The target is a heme-degrading monooxygenase from Geobacillus. The site considered here spans strands of its β-sheet, neighbouring helices and an adjoining loop.

Target sequence: MTAMYLVANEIRVKKGFASQLVKRFEERKGIEKAPGFVRLDILVNEQPNNYDEVRVCTMWETKDAFIGWTKSEAFRKAHDQRGKAPLDYVLGNQMYAYEVALTFGG

The binder is a nanobody, and its starting design has no reliably predicted binding pose.

Starting sequence: QVQLQESGGGLVQAGGSLRLSCAASGYAFSLSIMGWYRQAPGKEREFVAAIYIDGSTDYADSVKGRFTISRDNAKNTVYLQMNSLKPEDTAVYYCAASNPFISEIYYWGQGTQVTVSS

Predicted complex (target, then binder):
């Protein structure tokens, strides 16, 4: 049985800007329609003094589903950087990927 | 913080070859989508090539069969092998690193000039 796959994107933003970044996710641009997409969670941690953390967690039925989404036309269109400016309040990011070993829900 | 530095540009005659390199630092390179873009004077920056997390690639129609993108995760470096160069390939070439989920989180290098003389 193939494990579910979770990809987490840890984003550090200037202190006070977490809600502004979260607001950009109110419109989902096709990821929710991707084959094998399970769930998107946007998590906020405002405990640090010098920045806010926003963690974007996506869960997929398989690793191949995630990889398939990164090859989709919707993804490639969204990642065309012509004319786009980066968000000036983003300080950096780090990505992590996991096989889901156990999950319980009810 | 991600930093990208291109190298390998220069002057070459039509029909020649160049290999561009882009060294990345301060970033989880293996989880990034890497790409090359180019901008000729007076034109918009255009897509050239991308290499995805699984190693699969994509190319603009104008460069298919002539350009090859590759990467070396051990060296945190992406390459663009450019063969059969034409004067219309003349441009500043930029390396890009993209977040797979948030298009507004991306990084550009400084650019390297490629000039193809007839």
């Amino acid at each position: 049985m193939t494990a579910m796959y979770l990809v987490a994107n840890e984003i550090r933003v200037k202190k006070g800007f977490a809600s502004q970044l979260v607001k950009r996710f109110e419109e989902r641009k096709g990821i929710e329609k991707a084959p094998g997409f399970v769930r998107l969670d946007i998590l906020v941690n405002e405990q640090p003094n010098n920045y806010d953390e926003v963690r974007v967690c996506t869960m997929w039925e398989t690793k191949d589903a995630f990889i398939g989404w990164t090859k989709s036309e919707a993804f490639r269109k969204a990642h065309d950087q012509r004319g786009k400016a980066p968000l000036d309040y983003v300080l950096g990011n780090q990505m992590y990927a996991y096989e889901v070993a156990l999950t319980f829900g009810g | 913080q991600v930093q990208l530095q291109e190298s390998g540009g220069g002057l070459v005659q039509a029909g020649g070859s160049l290999r561009l390199s882009c060294a990345a630092s301060g970033y989880a390179f293996s989880l990034s989508i890497m790409g090359w873009y180019r901008q000729a004077p007076g034109k918009e920056r255009e897509f050239v090539a991308a290499i995805y997390i699984d190693g699969s690639t994509d190319y603009a129609d104008s460069v298919k069969g002539r350009f090859t993108i590759s990467r070396d995760n051990a060296k945190n470096t992406v390459y663009l092998q450019m063969n059969s160069l034409k004067p219309e390939d003349t441009a500043v070439y930029y390396c890009a690193a993209s977040n797979p989920f948030i298009s507004e989180i991306y990084y550009w290098g400084q650019g390297t000039q490629v000039t193809v003389s007839s």

Residues are numbered sequentially along each chain, not by an antibody scheme, and every replacement is in the nanobody. All structures and outcomes are computed predictions, and none is a laboratory measurement.

## Design 1

Y52E in CDR2 and I102Y in CDR3 make the nanobody less likely to bind, by the model, than the start. One exchanges a ring for a negative charge and the other adds a ring. Neither design has a dependable pose, so contacts cannot explain the decline.

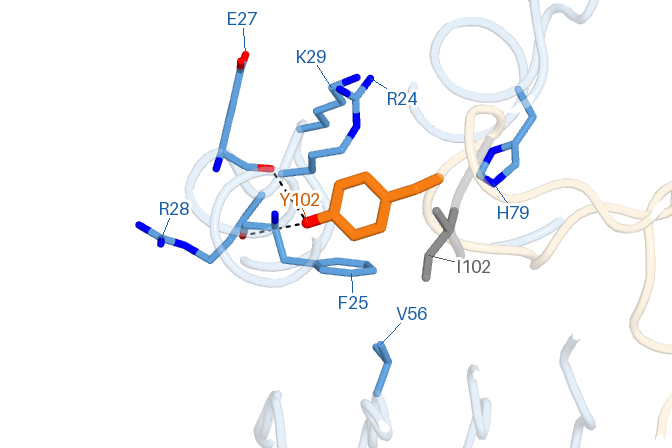
I102Y is shown with target residues including Arg24, Phe25 and Val56, with the old side chain gray, the new one orange and the target's residues blue. The close-ups each come from a single predicted structure, whose polar contacts are dashed; a bond that most other predictions lack is treated as absent in the text.

## Design 2

Y52H, P100L, F101Y and Y106R leave the score about level with the start, which remains the running best. A pose does emerge. Binder Leu100 lies against the target's Phe66, Phe75 and Met95, while binder Tyr101 reaches the sheet and hydrogen-bonds to target Thr58. Binder His52 touches target Arg76, and binder Arg106 bonds to the target backbone at Gln81 and Lys84. These plausible contacts bring no clear advantage.

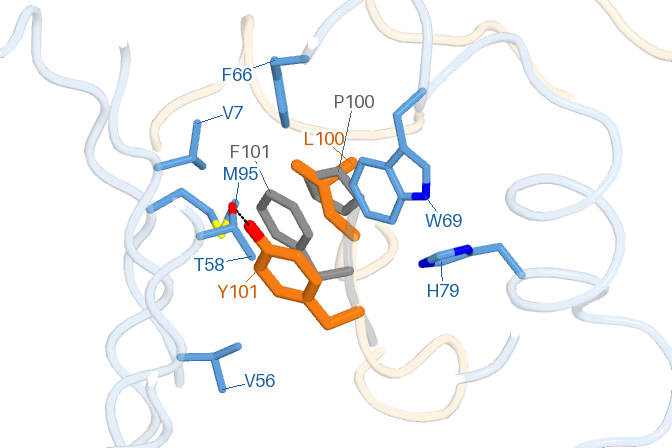
F101Y and P100L are shown with target Val7, Thr58, Phe66, Trp69 and Met95.

## Design 3

The combination of I33V, D54V, I102Y and E104D is inferior to the start by the score. It shortens side chains in CDR1 and CDR3, removes a CDR2 charge and adds a ring. The pose remains uncertain, leaving the cause unknown.

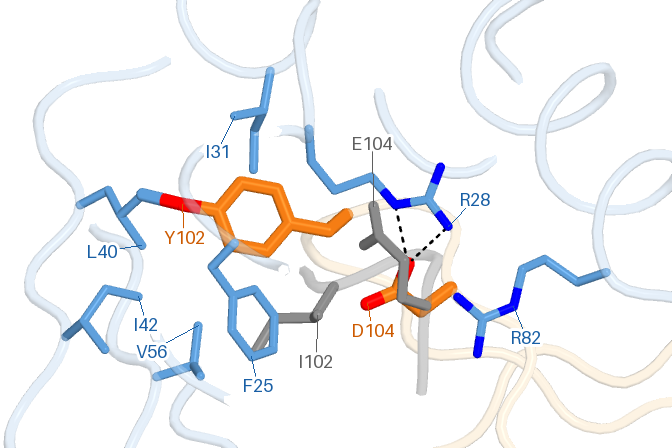
I102Y and E104D are shown with target Phe25, Arg28 and Val56, the old binder overlaid on the new pose.

## Design 4

With L31F, Y52F, I53V and N99Y, binding is about as likely as for the start, by the model. The added aromatic rings in CDR1 and CDR3 yield no settled pose, and the set is not kept.

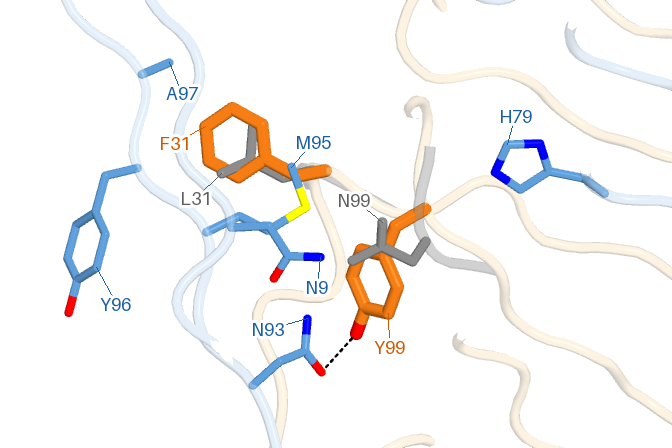
N99Y and L31F are shown with target Asn9, His79, Met95 and Tyr96.

## Design 5

Y27R, I53L, D58S and F101Y score much like the start, which stays in place. Binder Tyr101 recurs from design 2, this time without a reliable pose, so that residue alone does not secure one.

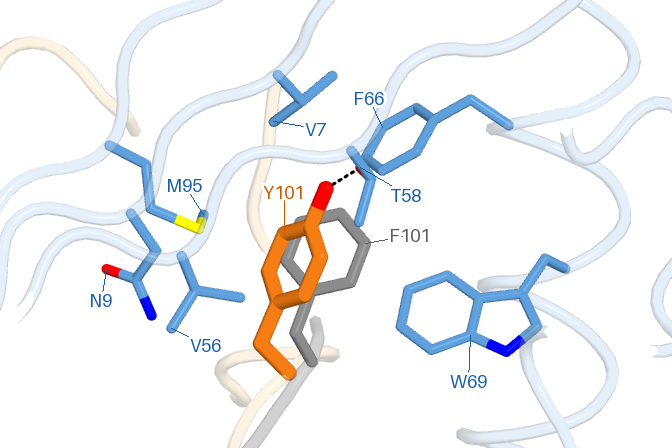
F101Y is shown with target Val7, Asn9, Thr58 and Trp69.

## Design 6

I33E, Y52S, P100T and I102V give a design inferior to the start by the score. All three CDRs become less hydrophobic, which may matter, but there is no trustworthy pose against which to check this.

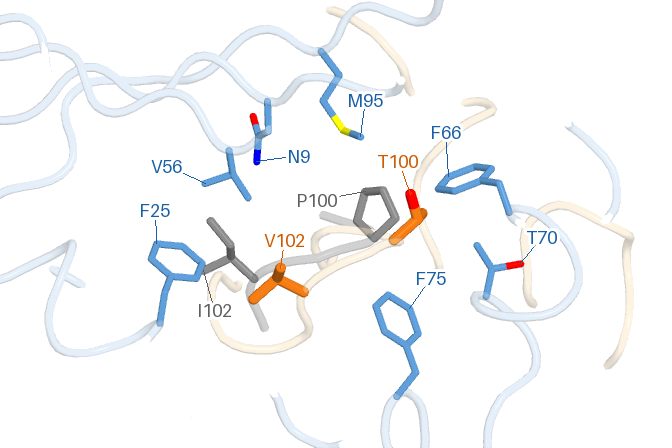
P100T and I102V are shown with target Phe25, Phe66, Phe75 and Met95.

## Design 7

Y27Q and F101L make binding more likely, by the model, and this design becomes the running best. A defined pose appears, with binder Gln27 in CDR1 resting on target Gln94. Binder Leu101 in CDR3 sits against the target's Val7, Asn9, Thr58 and Met95. A branched aliphatic chain may fit this part of the sheet better than a rigid ring, although the two replacements are not separated.

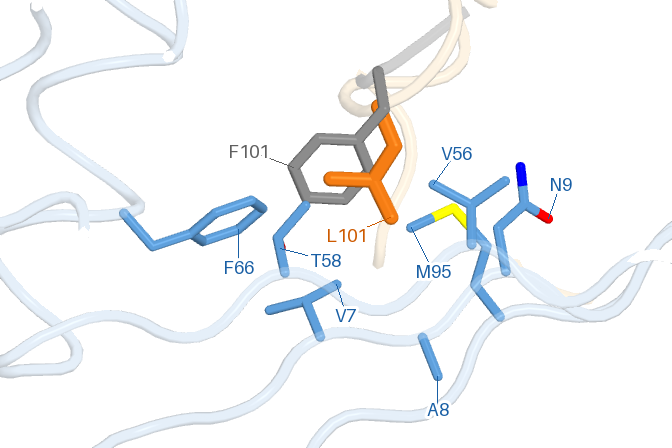
F101L is shown with target Val7, Asn9, Thr58 and Met95.

## Design 8

I53L, D54F, P100Y and Y106F are about even with design 7 by the score and are not retained. Binder Leu53 and Tyr100 spread further over the hydrophobic surface around target Phe66, and Tyr100 hydrogen-bonds to target Thr58. However, binder Phe54 gives up the aspartate's salt bridge to target Lys71, and Phe106 loses the tyrosine's bond to the backbone of target Lys84. The extra packing may merely offset these polar losses.

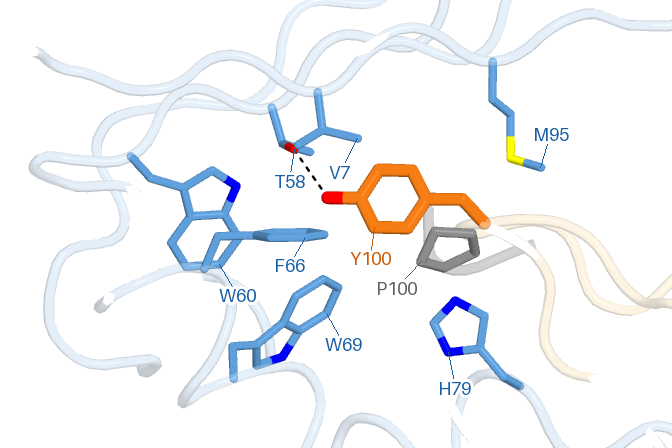
P100Y is shown with target Val7, Thr58, Phe66 and Trp69.

## Design 9

After Q27F and D54V, the nanobody is far less likely to bind, by the model, than design 7, and its pose becomes uncertain. Binder Gln27 had touched target Gln94, while binder Asp54 had contacted target Ile67 and paired with Lys71. Valine cannot form that salt bridge, but design 8 lost it with no net penalty, so this is at most a partial explanation.

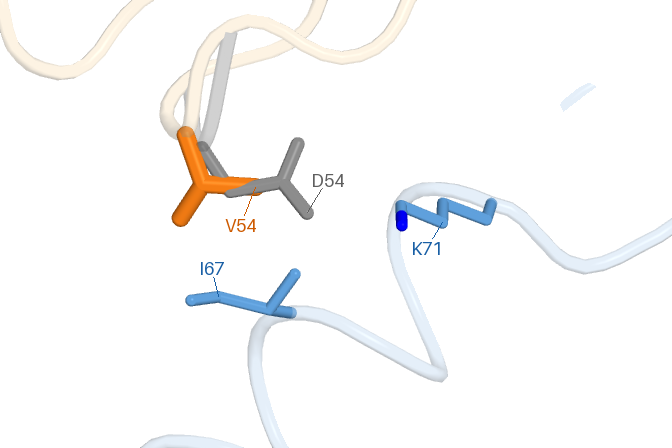
D54V is shown with target Ile67 and Lys71, the variant overlaid on the earlier design's pose.

## Design 10

D54P with L101F is inferior to design 7 by the score, and no dependable pose remains. Proline removes the charge facing target Lys71 and constrains the CDR2 backbone. Phenylalanine restores the original ring where leucine had fitted against target Val7 and Thr58. Either could be responsible.

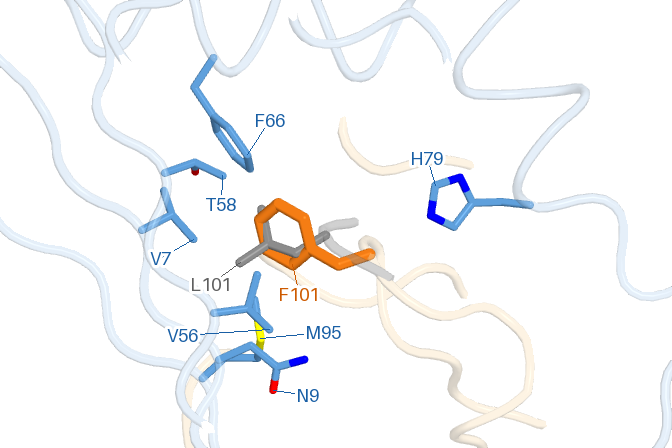
L101F is shown with target Val7, Asn9, Thr58 and Met95.

## Design 11

I102L and Y107T, both in CDR3, are superior by the score and give the new running best. Binder Leu102 keeps isoleucine's hydrophobic partners, target Ile11 and Phe25. Binder Thr107 makes no lasting contact, and the tyrosine's hydrogen bond to target Asn93 is gone, while binder Gln1 now bonds to the backbone of Asn93. Binder Leu31 moves from target Tyr96 and Ala97 to Phe66. These exchanges do not clearly account for the gain.

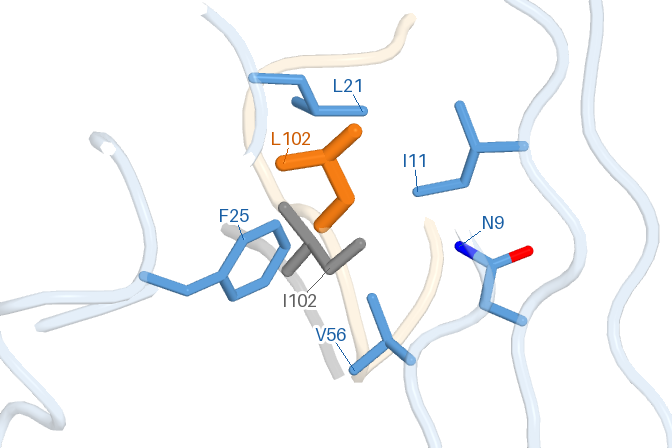
I102L is shown with target Ile11, Leu21 and Phe25.

## Design 12

S103V and I105F leave the nanobody far less likely to bind, by the model, than design 11. Binder Ser103 had hydrogen-bonded to target Lys84 and the backbone of Ala78, whereas valine only rests against target Lys29 and Ala78. Binder Phe105 keeps target Val90 but exchanges Ile11 for Asn93. The pose shifts, and binder Gln1 loses its bond to target Asn93. The missing hydroxyl and the added bulk are both plausible causes.

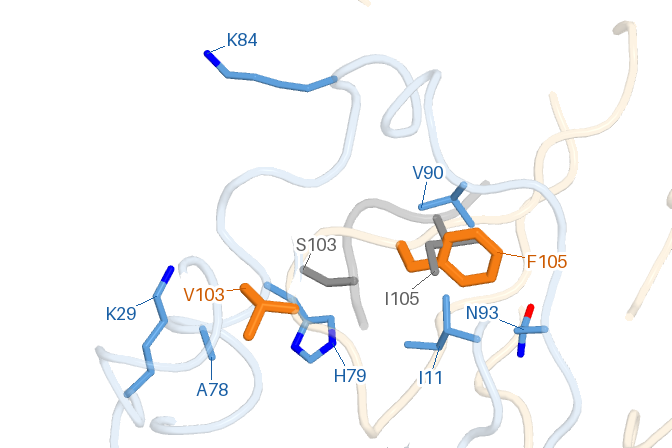
S103V and I105F are shown with target Lys29, Ala78, Lys84, Val90 and Asn93.

## Design 13

With S32Y, S98I, L102Y and I105G, the design is far superior to design 11 by the score and becomes the running best. The pose shifts. Binder Tyr32 lies on target Met95, where serine had no steady partner, and binder Ala28 joins it. Binder Ile98 trades serine's hydrogen bond to target Gln81 for packing against Phe75 and His79. Binder Tyr102 retains target Ile11 but leaves Phe25.

Binder Gly105 gives up isoleucine's contacts with target Ile11 and Val90, and its backbone bonds to target Gln81. Covering more hydrophobic surface while letting the CDR3 backbone approach the target loop may explain the gain, though no single replacement can be credited. Tyr102 also appeared in the unsuccessful designs 1 and 3, so its value may depend on its surroundings.

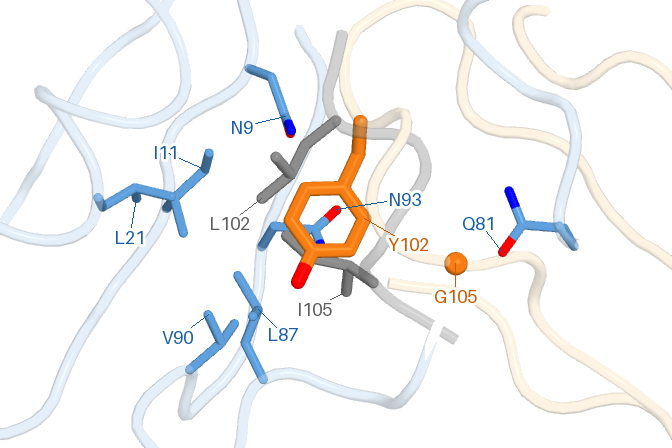
L102Y and I105G are shown with target Ile11, Gln81, Leu87 and Val90.

## Design 14

Y102F and S103P make binding less likely, by the model, than for design 13. Binder Phe102 adds target Leu87 to its contact with Ile11. Binder Pro103 still touches target His79 but lacks serine's backbone bonds to Gln81 and Lys84, and binder Asn99 and Leu101 lose their bonds to target Asn9. Proline has no backbone NH and restricts loop shape, which may disturb this network.

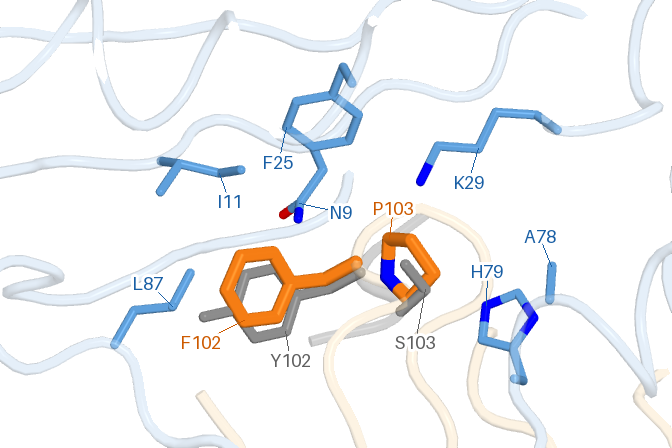
Y102F and S103P are shown with target Ile11, His79 and Leu87.

## Design 15

The pair N99R and G105L is far inferior to design 13 by the score. Binder Arg99 keeps hydrogen bonds to target His79 and Asn93 but loses asparagine's bond to Asn9 and its packing on Met95. Binder Leu105 touches target Val90 in place of glycine's backbone bond to Gln81. Both larger side chains may displace a closely fitted CDR3.

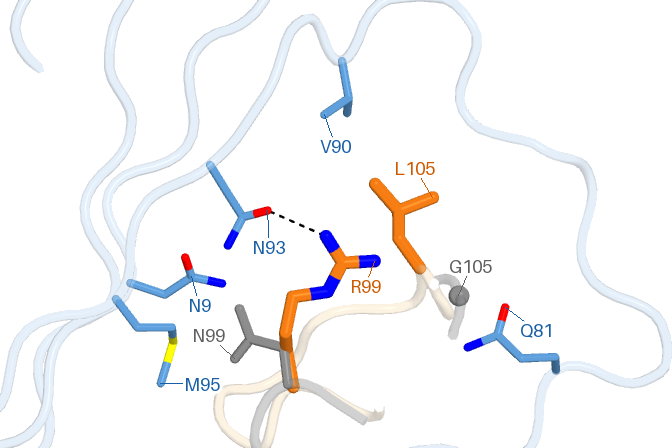
N99R and G105L are shown with target Asn9, Gln81, Val90, Asn93 and Met95.

## Design 16

S56W and G105T leave binding about as likely, by the model, and design 13 remains the running best. Binder Trp56 in CDR2 lies against target Lys71, to which serine had hydrogen-bonded. Binder Thr105 only grazes target Gln81, but the backbone of binder Tyr106 takes up a bond to it. This apparent compensation suggests that glycine is not essential.

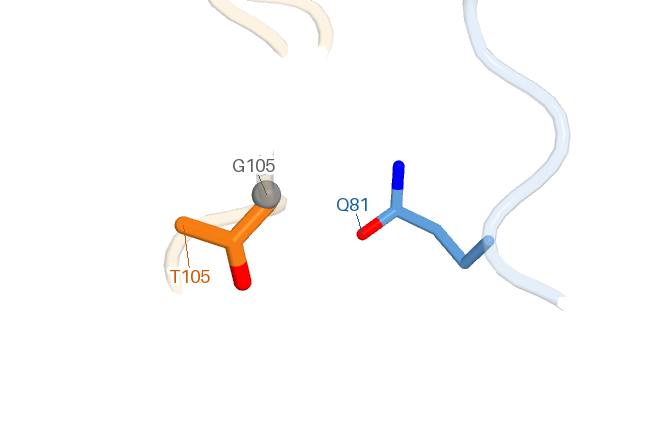
G105T is shown with target Gln81.

## Design 17

A28L together with G105K is inferior to design 13 by the score. Binder Leu28 extends from target Met95 to Tyr96, while neighbouring binder Leu31 loses target Ala97. Binder Lys105 makes little contact with target Gln81, and glycine's backbone bond disappears. The longer side chains seem to cost more than they add.

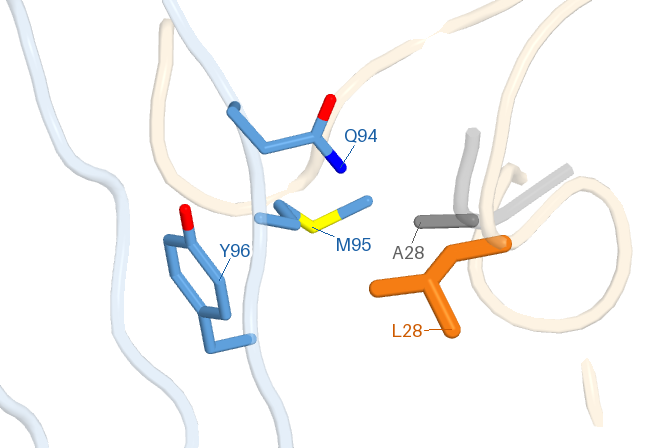
A28L is shown with target Gln94, Met95 and Tyr96.

## Design 18

A28T and S103H are less likely to bind, by the model, than design 13. Binder Thr28 only brushes target Gln94 and Met95, whereas alanine sat against Met95. Binder His103 reaches target Phe25 and keeps the backbone bond to Lys84 but loses the one to Gln81. Binder Gln1 also loses a bond to target Asn93. Smaller residues may seat better at both positions.

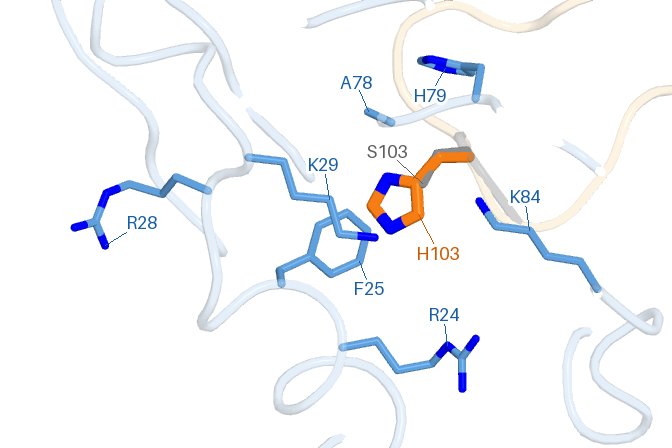
S103H is shown with target Phe25, His79 and Lys84.

## Final design

Design 13 is the best overall. It carries Y27Q, S32Y, S98I, F101L, I102Y, I105G and Y107T, has a confidently predicted interface, and is far more likely to bind than the start, by the model.

Final sequence: QVQLQESGGGLVQAGGSLRLSCAASGQAFSLYIMGWYRQAPGKEREFVAAIYIDGSTDYADSVKGRFTISRDNAKNTVYLQMNSLKPEDTAVYYCAAINPLYSEGYTWGQGTQVTVSS

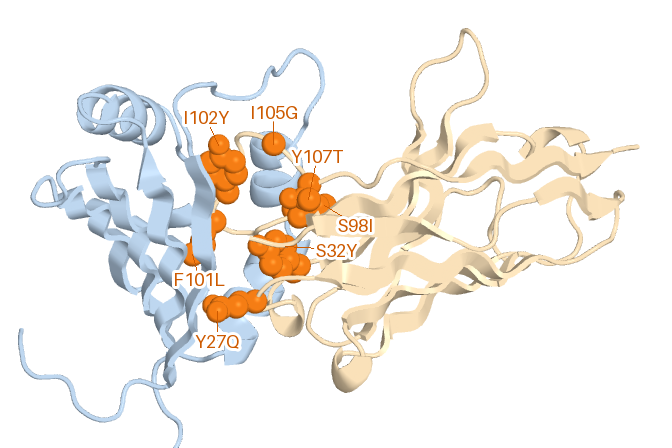
The final complex is shown with the target pale blue, the binder pale orange and the side chains that differ from the start as orange spheres.

## What the predictions favor

The predictions favor a hydrophobic CDR3 core. Binder Ile98 and Pro100 cover the region around target Phe66, Phe75 and His79, aliphatic Leu101 meets the sheet at target Val7 and Thr58, and Tyr102 rests on target Ile11. In CDR1, small Ala28 and the larger Leu31 and Tyr32 gather on target Met95, beside Gln27 on target Gln94.

Compact residues supply much of the polar network. Binder Asn99 bonds to target Asn9 and Asn93, while the backbones of binder Ser103 and Gly105 engage the target loop around Gln81. Acidic binder residues complement the target's basic ones, Asp54 pairing with Lys71 and Glu104 with Arg24.

The replacements to avoid are larger residues at binder positions 28, 99 and 103, long or bulky ones at 105, valine or proline at 54, and a return to phenylalanine at 27 or 101 in place of glutamine or leucine. Each was tested alongside other changes, so these preferences are inferences. Across the series, added packing tends not to help when it costs hydrogen bonds from the CDR3 backbone.